Researcher: The target is a DUF222 domain-containing protein from Kribbella, or possibly one domain of it: MEFERFTREYAVARTELESGRLTDVGEIKAQLQELAAQLETATDREVAAGLIARLAAPENSEQSPELKSALRVLDEADFTSGTPEQRLAALAAARRQIWAIADRAGADSGAIRGLTRGLERSEELLTDDPWNNPSPSGA

The starting design is a 66-residue minibinder: MSPELLELLSVYLLAYKILAHYLANAPPGSEDAQEVERMQDAVERAFEPKFEKLKEKARREAARRS

Computed backbone of the complex, before any changes:
Amino acid sequence: MEFERFTREYAVARTELESGRLTDVGEIKAQLQELAAQLETATDREVAAGLIARLAAPENSEQSPELKSALRVLDEADFTSGTPEQRLAALAAARRQIWAIADRAGADSGAIRGLTRGLERSEELLTDDPWNNPSPSGA
Amino acid sequence: MSPELLELLSVYLLAYKILAHYLANAPPGSEDAQEVERMQDAVERAFEPKFEKLKEKARREAARRS
């Protein structure tokens, strides 16, 4: 519960920062730090601290067109709508698109393929969904 | 998929996307890139037991209904 609350509040803060509406970054970081302190495990607190430190988007980056395209694929994929099969297909399509971009990216190909790590994890979780793939009886 | 698993997956993907942007802005093999990679590993460590807990809960519920 507390961890999900932290990440929801973090997502709201990032959205407001990206839209230019957030004028008091210090205050928002302090609020997020208070939520982070309530997290139960040291690992959860470590993750929260790392995300708070990265609240602002990275600035002044020179990204290749291929890397920008791959990041856009990652950001625009919708994994929350439709049946589990449709969601799995959307994850796989995003992964395949990113790998196709990587095939054309030369020196950036390794970094671009690395962007699919979270998609691959998510595909595994959707494939191992007990409600859609219950254990066979008599196994 | 259970609503709790779906929500946790959405949270995982948010954290992963944020770190992917930071990694993309760091030179490969640099100290900054290594720090982001360590944070990605920390995200995996934080989420793994949460995913496993919810998957086990769903398996028990599915088994009771089979």

Where do they meet?

Modeller: The binder's first helix lies between target helices, with target Y10, R14 and R54 along one side and L74, F79 and L115 along the other. Its second helix reaches target F3, R117, R121 and the loop around W131. All structures and changes in binding here are computed, not measured. Each round modifies the reference, meaning the best design so far.

Researcher: Binder L8 grazes target E4, and binder E61 rests on target W131. Does L8R with E61M help, hurt or do neither?

Modeller: It is predicted to be neutral, so the reference stays. The arginine forms salt bridges with target E2 and E4, while the methionine keeps the tryptophan contact. The new charge pairs may only repay the cost of shedding water.

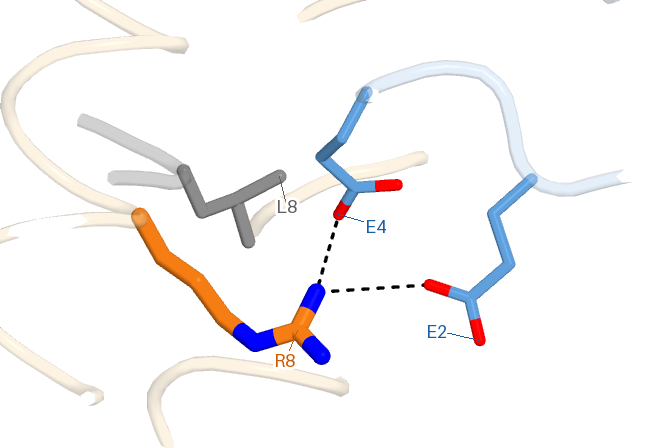
L8R beside target E2 and E4, with the old side chain gray, the new one orange and target residues blue. The close-ups each come from a single predicted structure, whose polar contacts are dashed; the text goes by what most predictions agree on, which may be fewer bonds.

Researcher: Binder E48 pairs with target R121, and binder R59 leans on target P130. Do E48D and R59Y make a weaker or stronger partner?

Modeller: Apparently neither, by prediction. Both contacts survive, which may explain the tie, although the tyrosine adds a hydrogen bond to target D128.

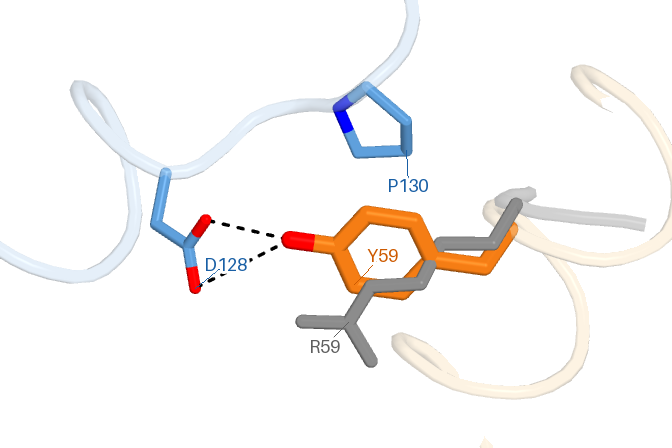
R59Y with target D128 and P130.

Researcher: Binder R65 lies against target W131. Does R65K retain, exceed or fall short of the reference's binding?

Modeller: It is expected to retain it. The lysine finds no lasting contact, suggesting that this end of the helix contributes little.

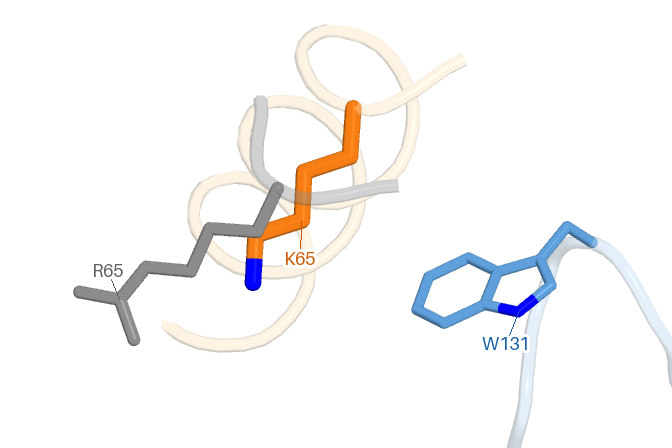
R65K with target W131.

Researcher: Binder S10 brushes target T80. Binder Y22 hydrogen-bonds to the target backbone at R54 and A56 and touches R54 and P58. With S10E and Y22F, is the hold any different?

Modeller: Not really, as modelled. The glutamate pairs with target R8 and R87. The phenylalanine loses the hydrogen bonds but lies against target R14 and R54, so gains and losses may cancel.

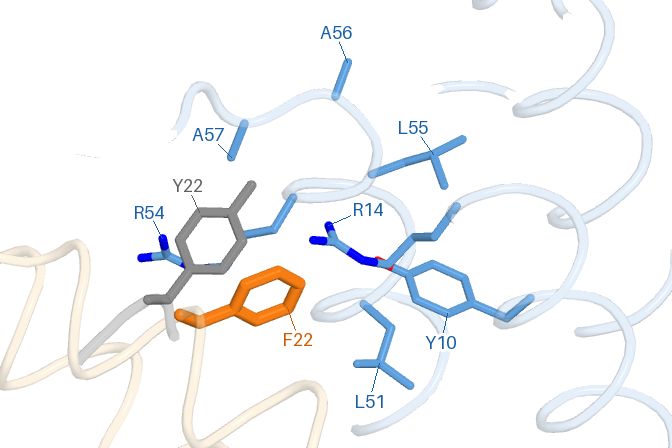
Y22F among target Y10, R14, L51 and R54.

Researcher: Binder L13 touches target F79, and binder E48 pairs with target R121. Which way do L13D and E48D push binding?

Modeller: Predicted binding stays put. Each aspartate keeps its predecessor's partner. Putting a charge beside a phenyl ring could be costly, and the contacts don't explain why it is tolerated.

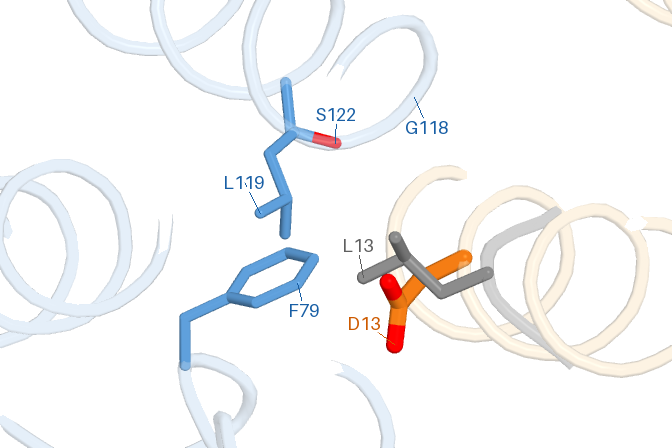
L13D near target F79, G118, L119 and S122.

Researcher: Binder L5 has no stable contact, and binder S10 only skims target T80. Would binding be better or worse after L5A and S10D?

Modeller: Better, the prediction says, and this becomes the reference. The alanine and binder M1 both meet target W131, while the aspartate sits against target T80 and pairs with R87. A smaller residue may let the target's loop settle closer. S10E also reaches target R87, without a net gain, so that bridge may not suffice, and neither substitution can take sole credit.

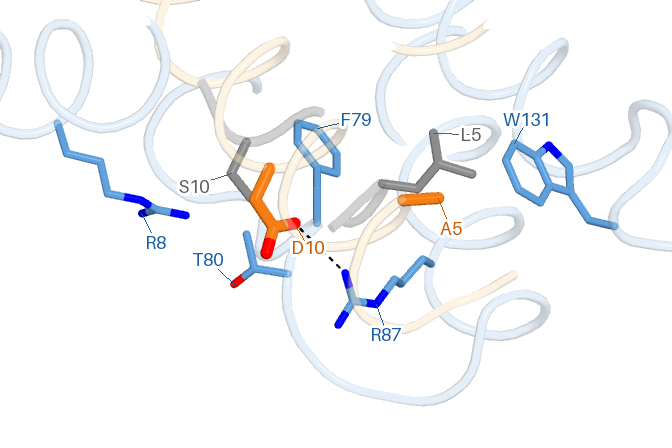
S10D and L5A with target T80, R87 and W131.

Researcher: Binder H21 touches target L71 and hydrogen-bonds to D75, while binder L54 contacts target W131. How do H21E and L54F rate?

Modeller: They hurt predicted binding. The phenylalanine stays on the tryptophan, but the glutamate leaves both partners for target R14 and P58. Repulsion from target D75 is a plausible cause, though the substitutions aren't separated.

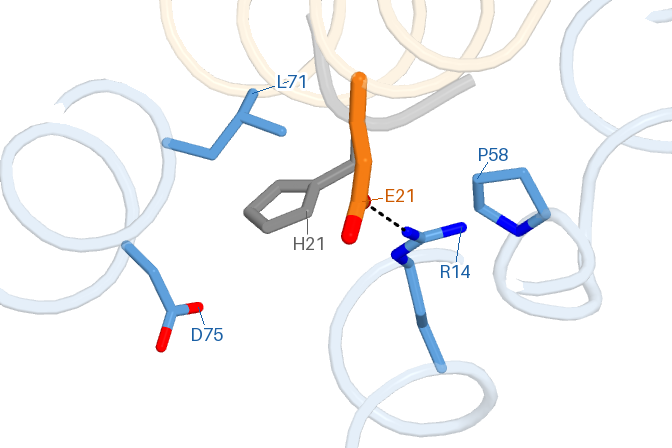
H21E with target R14, P58, L71 and D75.

Researcher: Binder Y16 lies on target R117 and G118 and hydrogen-bonds to their backbone. Is Y16M a weaker or stronger partner?

Modeller: Stronger, it appears from the prediction, so it joins the reference. Methionine keeps the packing without the hydrogen bonds, and binder Q40 now reaches target R117. A slim, flexible side chain probably fits this stretch of helix more easily than a rigid ring.

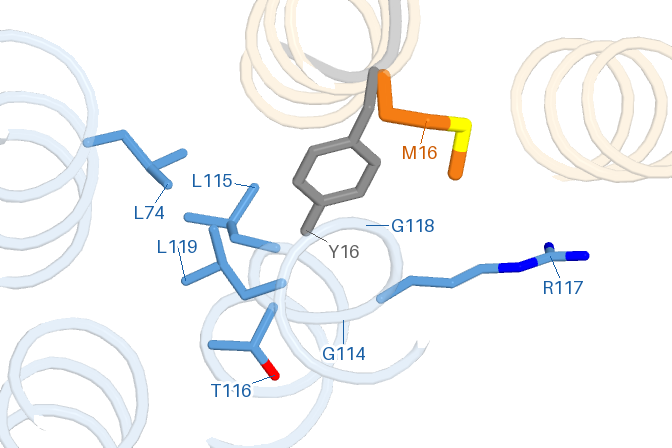
Y16M beside target L115, R117 and G118.

Researcher: Binder Y12 covers target G118 and R121, and binder K17 touches target L74. Does Y12H with K17R match, exceed or trail the reference?

Modeller: It matches it in computed binding and isn't kept. The histidine contacts only target R121. The arginine lies on target L74 and F79 and bonds to the backbone of L74 and D75, perhaps offsetting the smaller ring's lost packing.

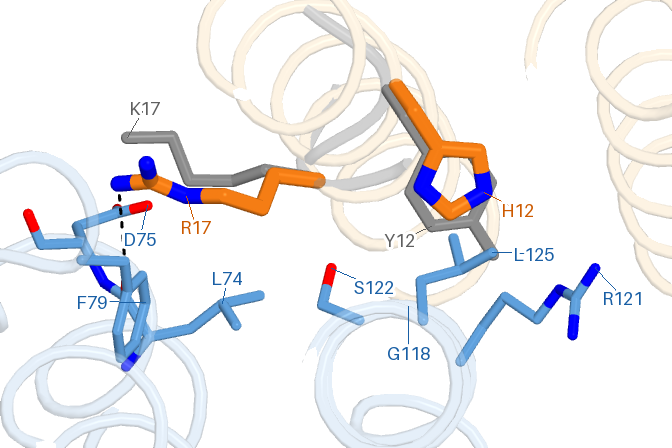
K17R and Y12H with target L74, D75, F79, G118 and R121.

Researcher: Binder L19 sits against target L51, and binder F47 against target F3. Do L19E and F47Y change the hold?

Modeller: Yes, the binder is predicted to lose hold. The glutamate turns to pair with target R54, while the tyrosine keeps its packing and bonds to target T7. These polar gains may not replace the hydrophobic contact between two leucines.

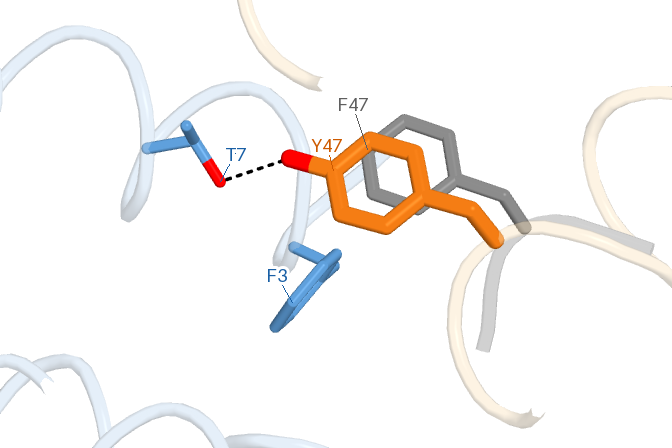
F47Y with target F3 and T7.

Researcher: Binder I18 nestles against target Y10 and A11. Binder D32 has a salt bridge and a backbone hydrogen bond to target R54. Where do I18F and D32E send binding?

Modeller: Downward, as computed. The ring shifts to target R14, and the glutamate makes no lasting contact. Both side chains may be too large for their predecessors' places, and either could be responsible.

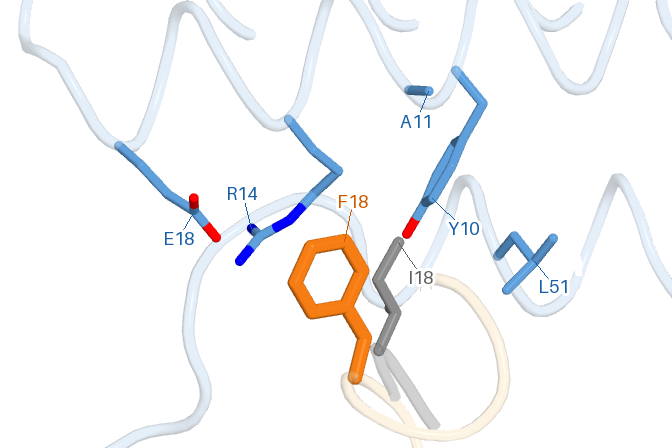
I18F near target Y10, A11 and R14.

Researcher: Binder A24 meets target L67 and L71, while binder E37 hardly reaches target R117. Better or worse after A24L and E37G?

Modeller: Worse, according to the prediction. The leucine adds packing with target A111 and L115 and a backbone hydrogen bond to target Q63, and the glycine stays peripheral. The contacts don't explain the loss. Glycine may destabilize the helix, or leucine may crowd the site.

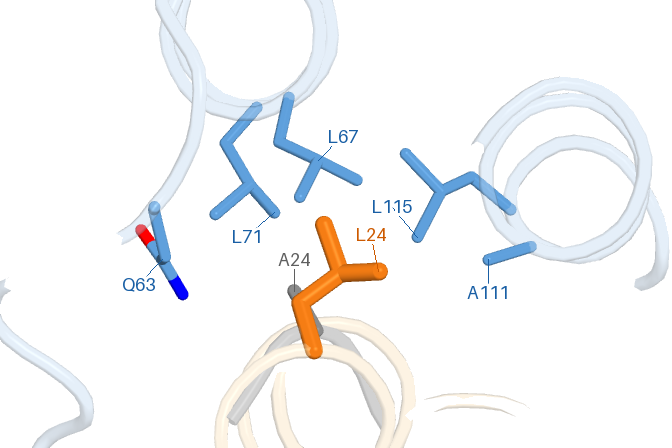
A24L among target Q63, L67, L71, A111 and L115.

Researcher: Binder K17 rests on target L74, and binder E48 now has no steady partner. Does K17N with E48N retain, exceed or fall short of the reference's binding?

Modeller: It is predicted to exceed it, and both are carried forward. Binder N17 only grazes target L74, F79 and L119, while binder N48 hydrogen-bonds to target R121. The backbone of binder M1 also bonds to target D129 and N132. Removing a charge from hydrophobic surroundings may help, as may the new bonds, but their shares are unknown.

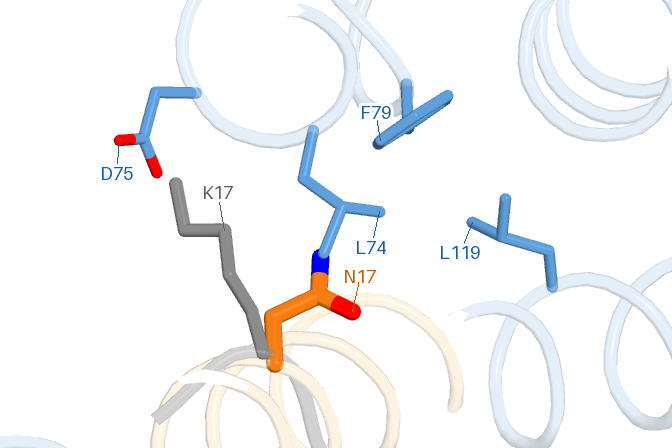
K17N near target L74, D75, F79 and L119.

Researcher: Binder Y22 now hydrogen-bonds to target Y10 and R14 and lies on L51 and R54. Binder E35 pairs with target R54. Is the grip different with Y22F and E35A?

Modeller: No, it is modelled as about the same. The phenylalanine fits against target Y10, R14 and R54, and the alanine gives up the salt bridge. Both the hydroxyl and that bridge seem dispensable.

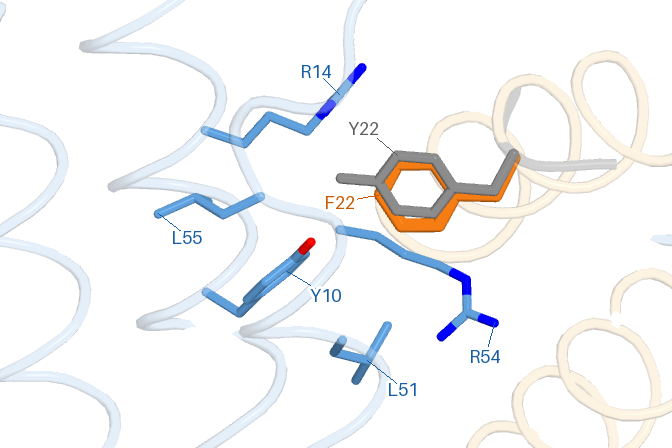
Y22F with target Y10, R14, L51 and R54.

Researcher: Binder A20 sits against target L115. Is A20W helpful, harmful or neutral?

Modeller: Very harmful, with a large predicted loss. The tryptophan touches target L74, F79, L115 and L119 and bonds to the L115 backbone. However, binder L13 loses target F79, and binder M1 loses its hydrogen bonds to the loop. The bulky ring probably acts as a wedge where alanine allows a close fit.

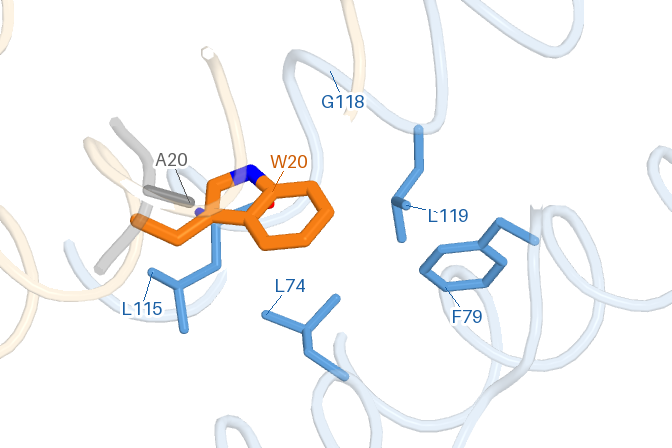
A20W among target L74, F79, L115 and L119.

Researcher: Binder N17 skims target L74, F79 and L119, and binder Y22 engages target Y10, R14, L51 and R54. Do N17K and Y22D give a weaker or stronger partner?

Modeller: Weaker, the prediction suggests. The lysine makes only glancing contacts, and the aspartate pairs with target R14 and R54. Those bridges may be a poor exchange for the ring, but this round also undoes part of an earlier favorable pair.

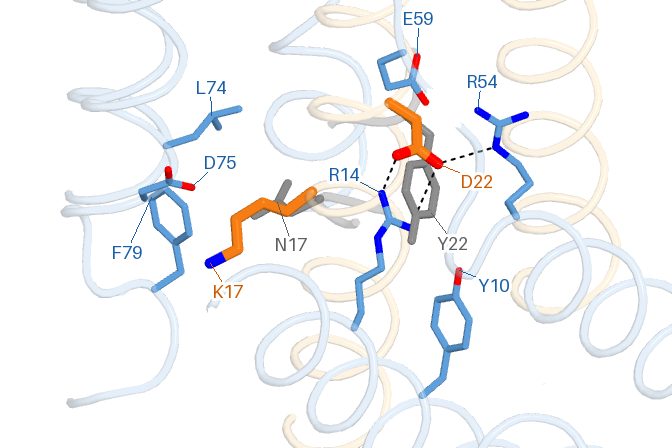
Y22D and N17K with target Y10, R14, R54, L74 and D75.

Researcher: Binder S2 brushes target W131, and binder Y22 has those same partners. Does S2P with Y22Q equal, surpass or fall short of the reference?

Modeller: It falls short in predicted binding. The proline settles on the tryptophan, and the glutamine keeps only target R54, touching it and bonding to its backbone. Since phenylalanine is tolerated, the ring looks important, though no round changes position 22 alone.

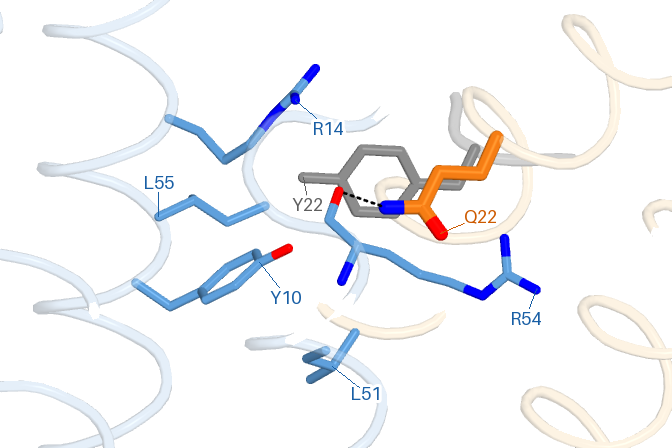
Y22Q beside target Y10, R14, L51 and R54.

Researcher: Binder E35 forms a salt bridge with target R54. Does E35L alter the hold?

Modeller: Not really, it is expected to be similar. The leucine scarcely reaches the arginine. As with E35A, the bridge seems optional, perhaps because binder D32 pairs with the same residue.

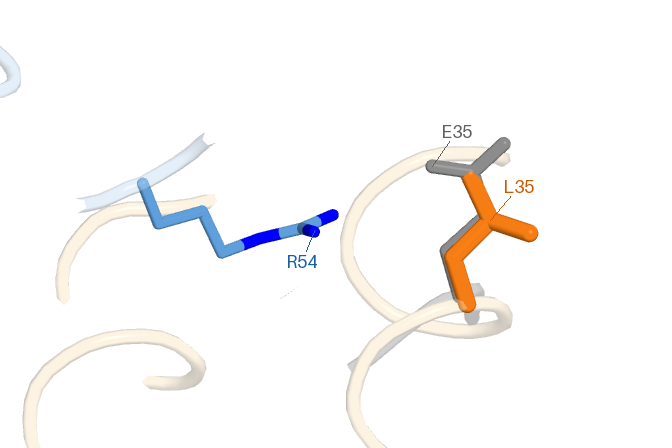
E35L with target R54.

Researcher: Which design is best overall?

Modeller: The one carrying L5A, S10D, Y16M, K17N and E48N. It is predicted to bind far better than the start, and its interface is modelled with confidence: MSPEALELLDVYLLAMNILAHYLANAPPGSEDAQEVERMQDAVERAFNPKFEKLKEKARREAARRS

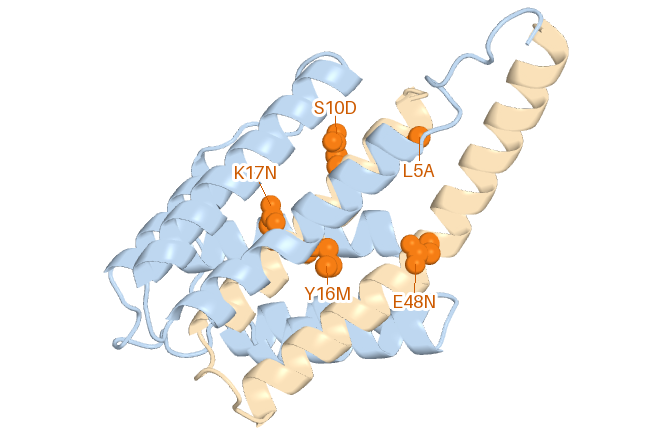
The final complex, with the target pale blue, the binder pale orange and side chains that differ from the start as orange spheres.

Researcher: What does this target want from a binder?

Modeller: The predictions favor a closely fitting first helix. The clearest evidence, from single substitutions, is for a flexible methionine at binder position 16 against target R117 and G118, and a small alanine at 20 against target L115.

Paired substitutions point less firmly to isoleucine at binder position 18, leucine at 19, histidine at 21 facing target D75, and an aromatic ring at 22 beside target R14 and R54. They also favor alanine at binder position 5 together with aspartate at 10, near target W131 and R87 respectively, and neutral asparagines at 17 and 48. Binder positions 8, 35, 59, 61 and 65 tolerate the replacements tried.

The predictions argue most strongly against bulk at binder position 20, and more tentatively against larger residues at 18 and 24, acids at 19, 21 and 22, lengthening D32, and glycine within the second helix. Extra salt bridges or contacts are no assurance of better predicted binding when they disturb existing packing.